The starting design is a nanobody of 112 residues that sits against an ASCH domain protein, using all three CDR loops and a little of its framework. Nothing here is measured in an experiment: the structures and the effects on binding are all computed predictions.

The target sequence is: MAMRHELKTVNPWFTDIIEGRRDFDVRKNDRGYSVGDLLVLREWTGSNYTARKVEKVVKYILRGEDFSEGVKPGYVVLGF

The starting nanobody, numbered sequentially rather than by an antibody scheme, is: EVQLVESGGGLVQAGGSLRLSCVASGITLKNSRNAWYRQPPGNERDWVATIYRGKTYYADSVKGRFTVSRDNAKNTLYLQMNSLEPEDTATYYCWDNRGNIWGQGTLVTVSS

Backbone model:
């Protein structure tokens, strides 16, 4: 069983994800993400959730520790 | 034959401390992602803490009060719980990602 992560996602990134233009997310690794984890991306206005959400399975992780020239250590790029 | 066995739960007064243990057999915890979850009475199972790739991660509600650790020689995961509050009352489960396996749980009751 993979971990489930509920994550706030602001626009335009949320809209880009649901419309298929954005297949990744960049964020602080505050959860210990791994390939196979379920991301529940909930649209966030800055103060409230909207009714929109989307589920994505993590297919790939670029870790800042492995590529510090491009991604700050402690951060990840989660590909889905 | 793969098992995770939690122990160390019990009744403790608010402000107190407990140390939970999770002994693994049939699977090696080293280099796996291990986590503690808890299920408060009548509620869903919630993530508490993770140890993975030499780092630890905590839910906001326990940060600063709980510490997850692993003793690879004893194949044992620990959760040190300090400054316990009544809201910490739950059955605590350990989890191993590689084996996708849970323990049976250990009950922690925090009284005021």
């Amino acid at each position: 069983m993979a971990m489930r992560h509920e994550l706030k996602t602001v626009n335009p990134w949320f809209t880009d994800i649901i419309e298929g233009r954005r297949d990744f997310d960049v964020r602080k690794n505050d959860r210990g993400y791994s390939v196979g984890d379920l991301l529940v991306l909930r649209e966030w206005t800055g103060s409230n959730y909207t009714a929109r959400k989307v589920e994505k399975v993590v297919k790939y992780i670029l870790r800042g520790e492995d590529f510090s020239e491009g991604v700050k250590p402690g951060y990840v790029v989660l590909g889905f | 034959e793969v098992q995770l066995v939690e122990s160390g739960g019990g009744l403790v007064q608010a402000g107190g401390s407990l140390r939970l243990s999770c002994v693994a057999s049939g699977i090696t915890l080293k280099n796996s992602r291990n986590a503690w979850y808890r299920q408060p009475p009548g509620n869903e199972r919630d993530w508490v803490a993770t140890i993975y790739r030499g780092k630890t991660y905590y839910a906001d509600s326990v940060k600063g009060r709980f510490t997850v650790s692993r003793d690879n020689a004893k194949n044992t995961l620990y959760l040190q719980m300090n400054s316990l509050e009544p809201e910490d009352t739950a059955t605590y489960y350990c989890w191993d990602n590689r084996g996708n396996i849970w323990g049976q749980g250990t009950l922690v009751t925090v009284s005021s």

At the center of the site is a target loop running from Asn29 to Ser34, covered by the binder's Arg33, Trp47, Tyr52 and Tyr57. On one side, the binder's Trp95 and Asn100 meet the target's Met3 and Met1, respectively. On the other, the binder's Arg53 and Lys55 face a charged patch, the target's Arg63, Glu65 and Asp66. Each candidate makes one edit to the working design, the best so far, and is compared with it.

We begin with arginine in place of Tyr52, a CDR2 residue that rests on the target's Gly32 and Ser34 and hydrogen-bonds to that serine. The candidate is predicted to bind far worse, and it has no reliable placement on the target. A flexible, charged chain is probably a poor substitute for a flat ring lying against the loop.

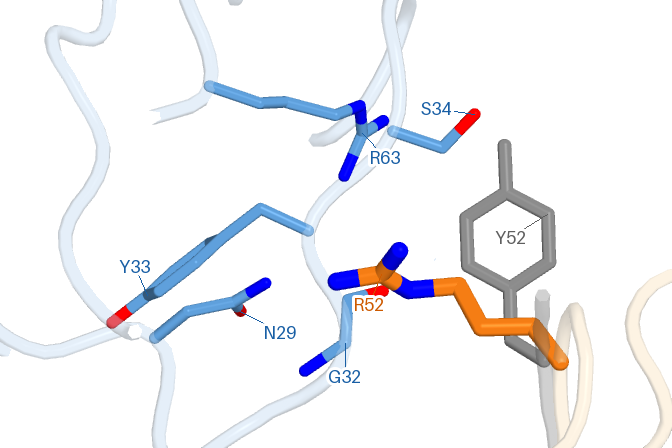
Arginine (orange) in place of Tyr52 (gray), overlaid on the earlier pose near target Gly32, Ser34 and Arg63 (blue). Each close-up shows one of several predicted models, with close polar atoms joined by dashes; the discussion ignores those that don't recur across predictions.

Next door, we try tryptophan in place of Arg53, which forms a salt bridge with the target's Asp66 and lies against Arg63 despite their shared charge. This underperforms badly in silico. No convincing complex emerges, perhaps because a rigid, bulky ring suits this charged patch poorly.

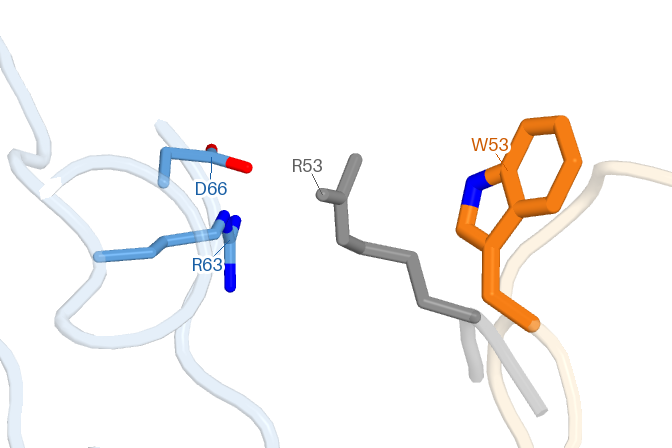
Tryptophan in place of Arg53, overlaid on the earlier pose beside target Arg63 and Asp66.

In CDR3 comes asparagine in place of Gly99, a residue with no consistent contact with the target. By the score, this candidate is far superior, and it becomes the working design. The asparagine makes no lasting contact either, so the contacts do not explain the gain. It may influence the shape of the loop, since asparagine is less flexible than glycine.

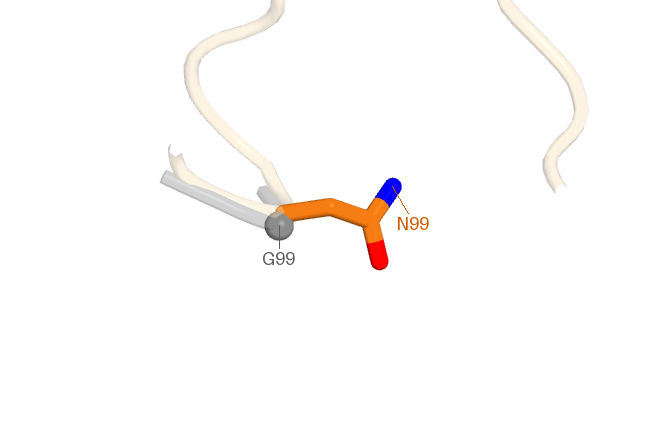
Asparagine in place of Gly99, with no target residue near enough to draw.

Now take glycine in place of Arg33, in CDR1. This arginine lies against the target's Met3 and Ser34, hydrogen-bonds to the Gly32 backbone and forms a salt bridge with Asp37. Predicted binding is much worse, and the binder's position becomes uncertain. Removing the side chain presumably costs all those interactions at once.

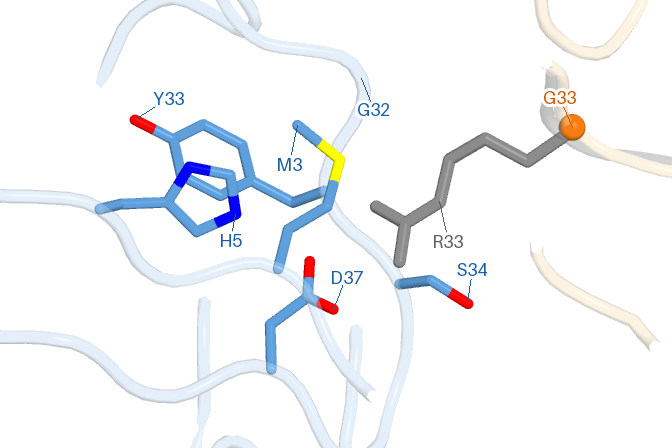
Glycine in place of Arg33, overlaid on the earlier pose near target Met3, Gly32, Ser34 and Asp37.

We return to the ring over the target's Gly32 and Ser34, with leucine in place of Tyr52. The result is far inferior by the score, with no dependable pose. Leucine is hydrophobic but has neither a flat face nor a hydroxyl, which suggests that greasy bulk is not enough.

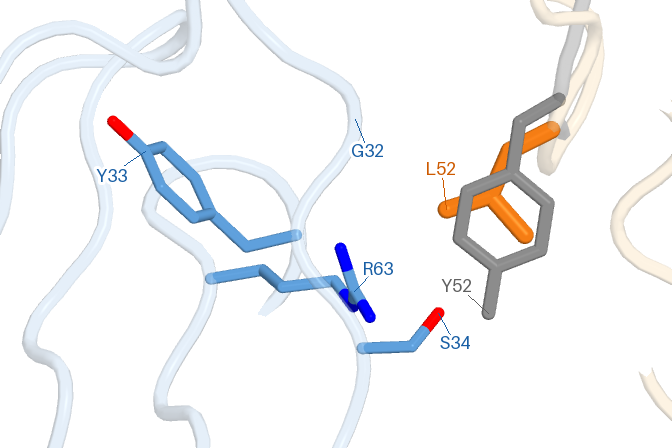
Leucine in place of Tyr52, near target Gly32, Tyr33 and Ser34.

Threonine in place of Tyr52 puts a different hydroxyl where the tyrosine bonds to the target's Ser34. In silico, it underperforms by a wide margin, and its docking is unresolved. The short side chain probably cannot match the ring's reach or its coverage of Gly32.

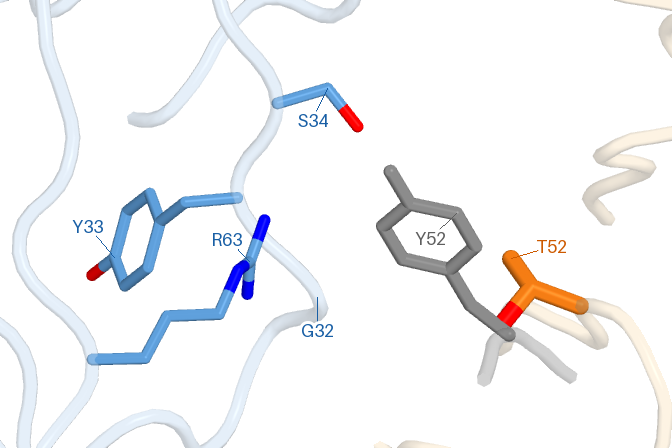
Threonine in place of Tyr52, near target Gly32, Tyr33 and Ser34.

Back in CDR3, consider methionine in place of Asn100, which touches the target's Met1 and hydrogen-bonds to its backbone. This candidate is expected to bind much worse. There is no trustworthy pose to inspect, but losing the amide's hydrogen bond is a plausible cause.

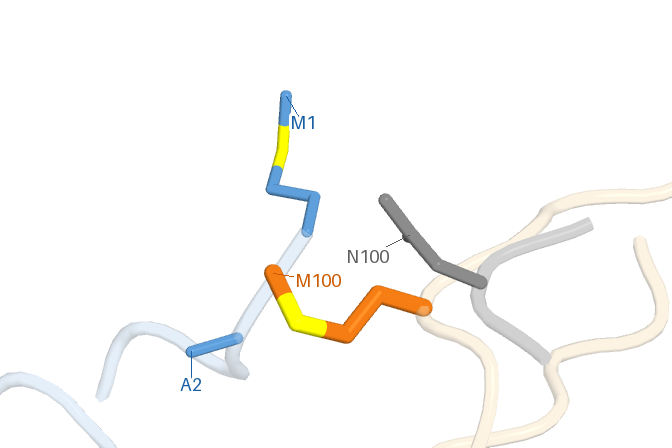
Methionine in place of Asn100, beside target Met1 and Ala2.

Then comes threonine in place of Tyr57, the CDR2 ring that spans the target's Asn29, Asp30, Arg31 and Gly32. The candidate is inferior by the score. The binder adopts a different pose, with the threonine against the target's Glu65. The broad ring likely helps hold the original orientation.

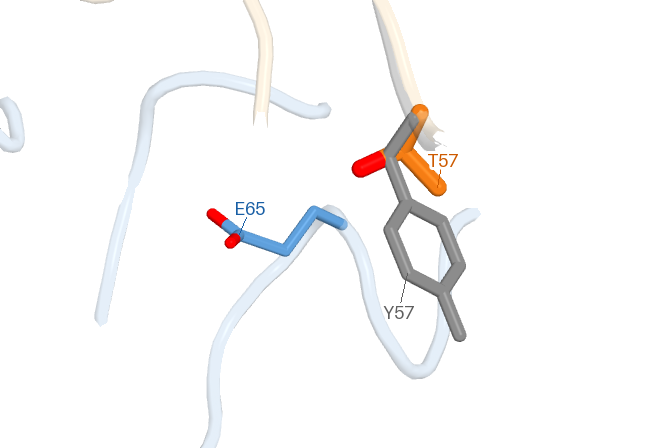
Threonine in place of Tyr57 near target Glu65, with the old binder overlaid on the new pose.

With tyrosine in place of Arg33, an aromatic ring takes over from the side chain that links the target's Met3, Gly32, Ser34 and Asp37. It is predicted to bind far worse and finds no credible seat. Tyrosine supplies bulk and a hydrogen-bond donor, but apparently these cannot replace a positive charge facing Asp37.

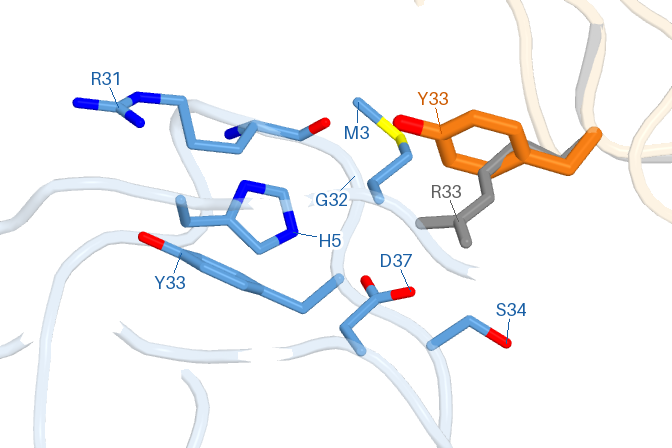
Tyrosine in place of Arg33, overlaid on the earlier pose near target Met3, Gly32, Ser34 and Asp37.

Alanine in place of Asn100 trims the residue that bonds to the backbone of the target's Met1. It underperforms heavily in silico, leaving the arrangement in doubt. A small and a large nonpolar residue fare alike here, which points to the polar amide as the useful feature.

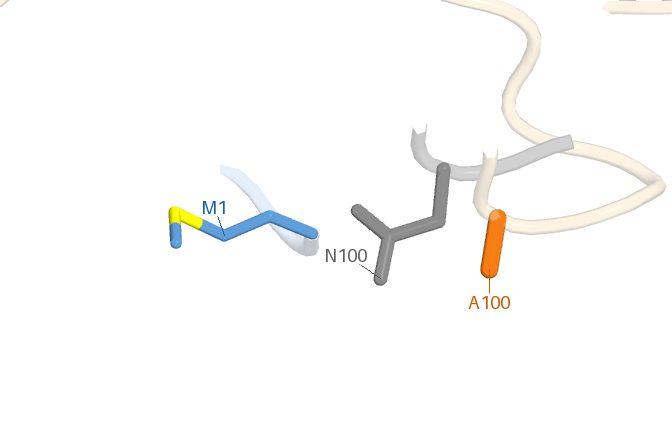
Alanine in place of Asn100, beside target Met1.

Our next edit is asparagine in place of Arg53. In the current working design, this arginine still lies against the target's Arg63, though the Asp66 salt bridge is no longer seen. By the score, the candidate is far inferior, and it cannot be placed with confidence. Removing a like-charge pairing might seem helpful, but arginines can stack, and asparagine may be too short to keep that contact.

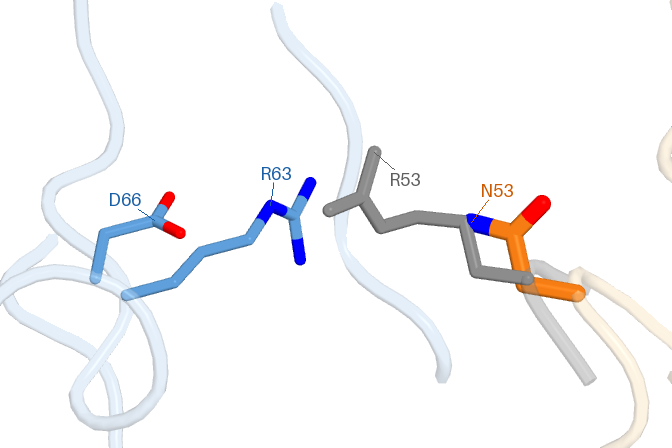
Asparagine in place of Arg53, near target Arg63 and Asp66.

We turn to aspartate in place of Asn97, a CDR3 residue that, in the working design, hydrogen-bonds to the backbone of the target's Met1. This candidate outperforms the working design in silico, so the edit is carried forward alongside Asn99. The aspartate only grazes the target's Met1 and Ser34, and the hydrogen bond is gone, so direct contacts do not account for the gain. A negative charge at this particular reach may suit its surroundings, but that is conjecture.

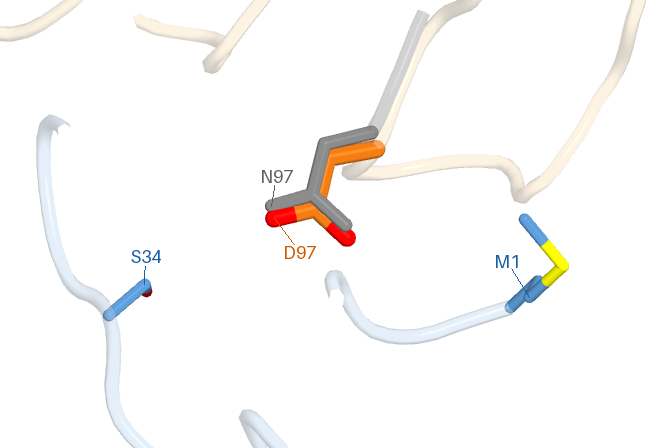
Aspartate in place of Asn97, near target Met1 and Ser34.

Glutamine in place of Tyr57 revisits the ring that covers the target's Asn29 through Gly32. Binding is predicted to be much worse. The pose changes, and the glutamine touches the target's Glu65 and hydrogen-bonds to its backbone. As with threonine, the new contact does not seem to repay the loss of the ring.

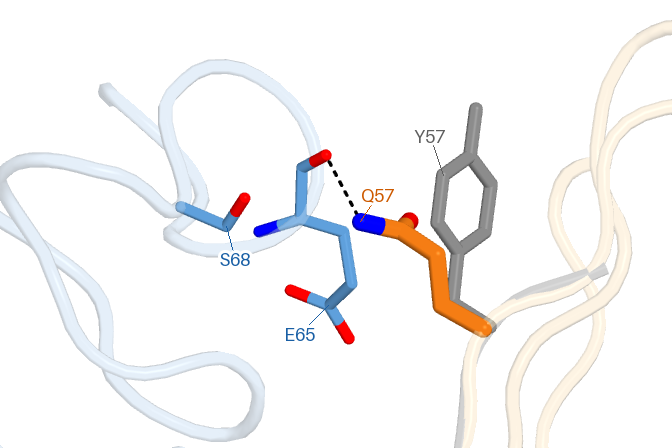
Glutamine in place of Tyr57 near target Glu65 and Ser68, with the old binder overlaid on the new pose.

Now we put histidine in place of Arg33, the partner of the target's Asp37, Gly32, Ser34 and Met3. The candidate is greatly inferior by the score and yields no well-defined complex. Histidine is shorter and mostly uncharged at neutral pH, so this position appears to need both length and charge.

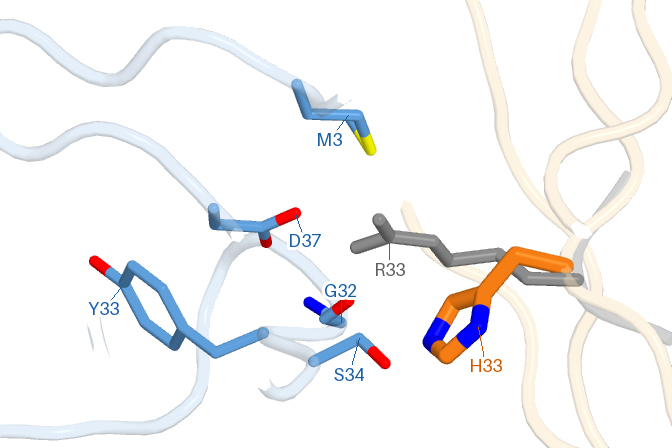
Histidine in place of Arg33, overlaid on the earlier pose near target Met3, Gly32, Ser34 and Asp37.

Methionine in place of Arg53 offers a long, neutral chain where the arginine meets the target's Arg63. It underperforms sharply in silico, again without a secure pose. Taken with tryptophan and asparagine, this suggests that arginine's charged, planar tip matters beyond its length, perhaps because acidic target residues lie nearby.

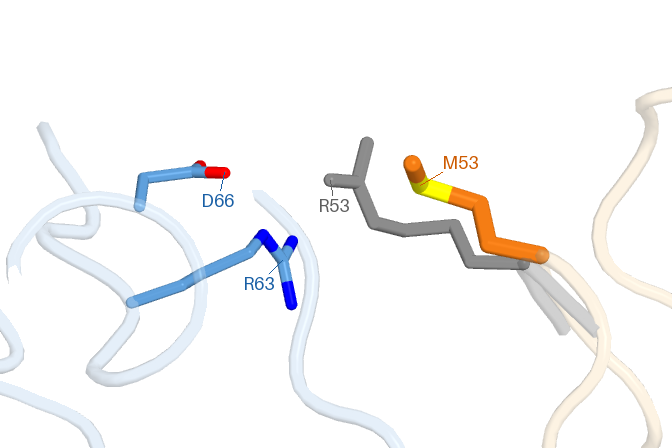
Methionine in place of Arg53, overlaid on the earlier pose beside target Arg63 and Asp66.

Glutamate in place of Asp97 adds one carbon to a side chain that only brushes the target's Met1 and Ser34. This candidate is predicted to bind far worse. The binder sits differently, with the glutamate lying against the target's Arg63 and forming a salt bridge to it. The longer acid may fit the original arrangement poorly, and a salt bridge in another pose need not be a gain.

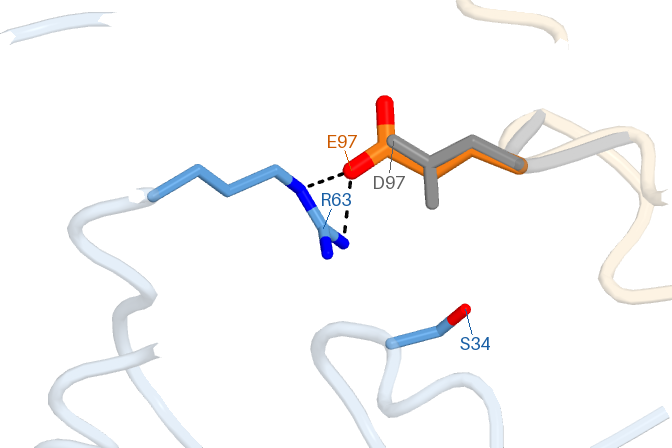
Glutamate in place of Asp97 near target Ser34 and Arg63, with the old binder overlaid on the new pose.

The best design overall therefore carries two CDR3 edits, asparagine in place of Gly99 and aspartate in place of Asn97. It is predicted to bind far better than the start, and its modelled interface is moderately confident.

Its sequence is: EVQLVESGGGLVQAGGSLRLSCVASGITLKNSRNAWYRQPPGNERDWVATIYRGKTYYADSVKGRFTVSRDNAKNTLYLQMNSLEPEDTATYYCWDDRNNIWGQGTLVTVSS

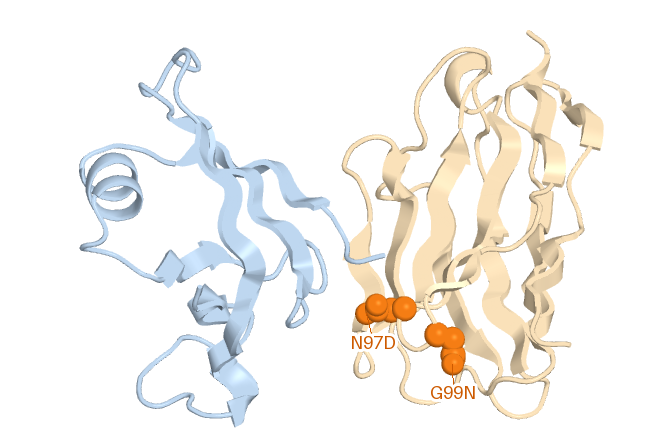
The final complex, with the target pale blue, the binder pale orange and the changed side chains as orange spheres.

So what does this target want from a binder? The predictions favor arginine at binder position 33, reaching the target's Asp37 and the Gly32 backbone, and tyrosines at 52 and 57, covering the target's loop from Asn29 to Ser34. They favor arginine at 53, even beside the target's Arg63, and asparagine at 100 for the Met1 backbone. The binder's Trp47 and Trp95 rest on the target's Met3, and its Lys55 pairs with Glu65, though none of the three is tested.

The predicted gains come from CDR3 positions with little direct contact, where asparagine is favored at 99 and the short acid aspartate at 97. The predictions argue against giving up either tyrosine ring, neutralizing either arginine, making position 100 nonpolar, or lengthening the acid at 97.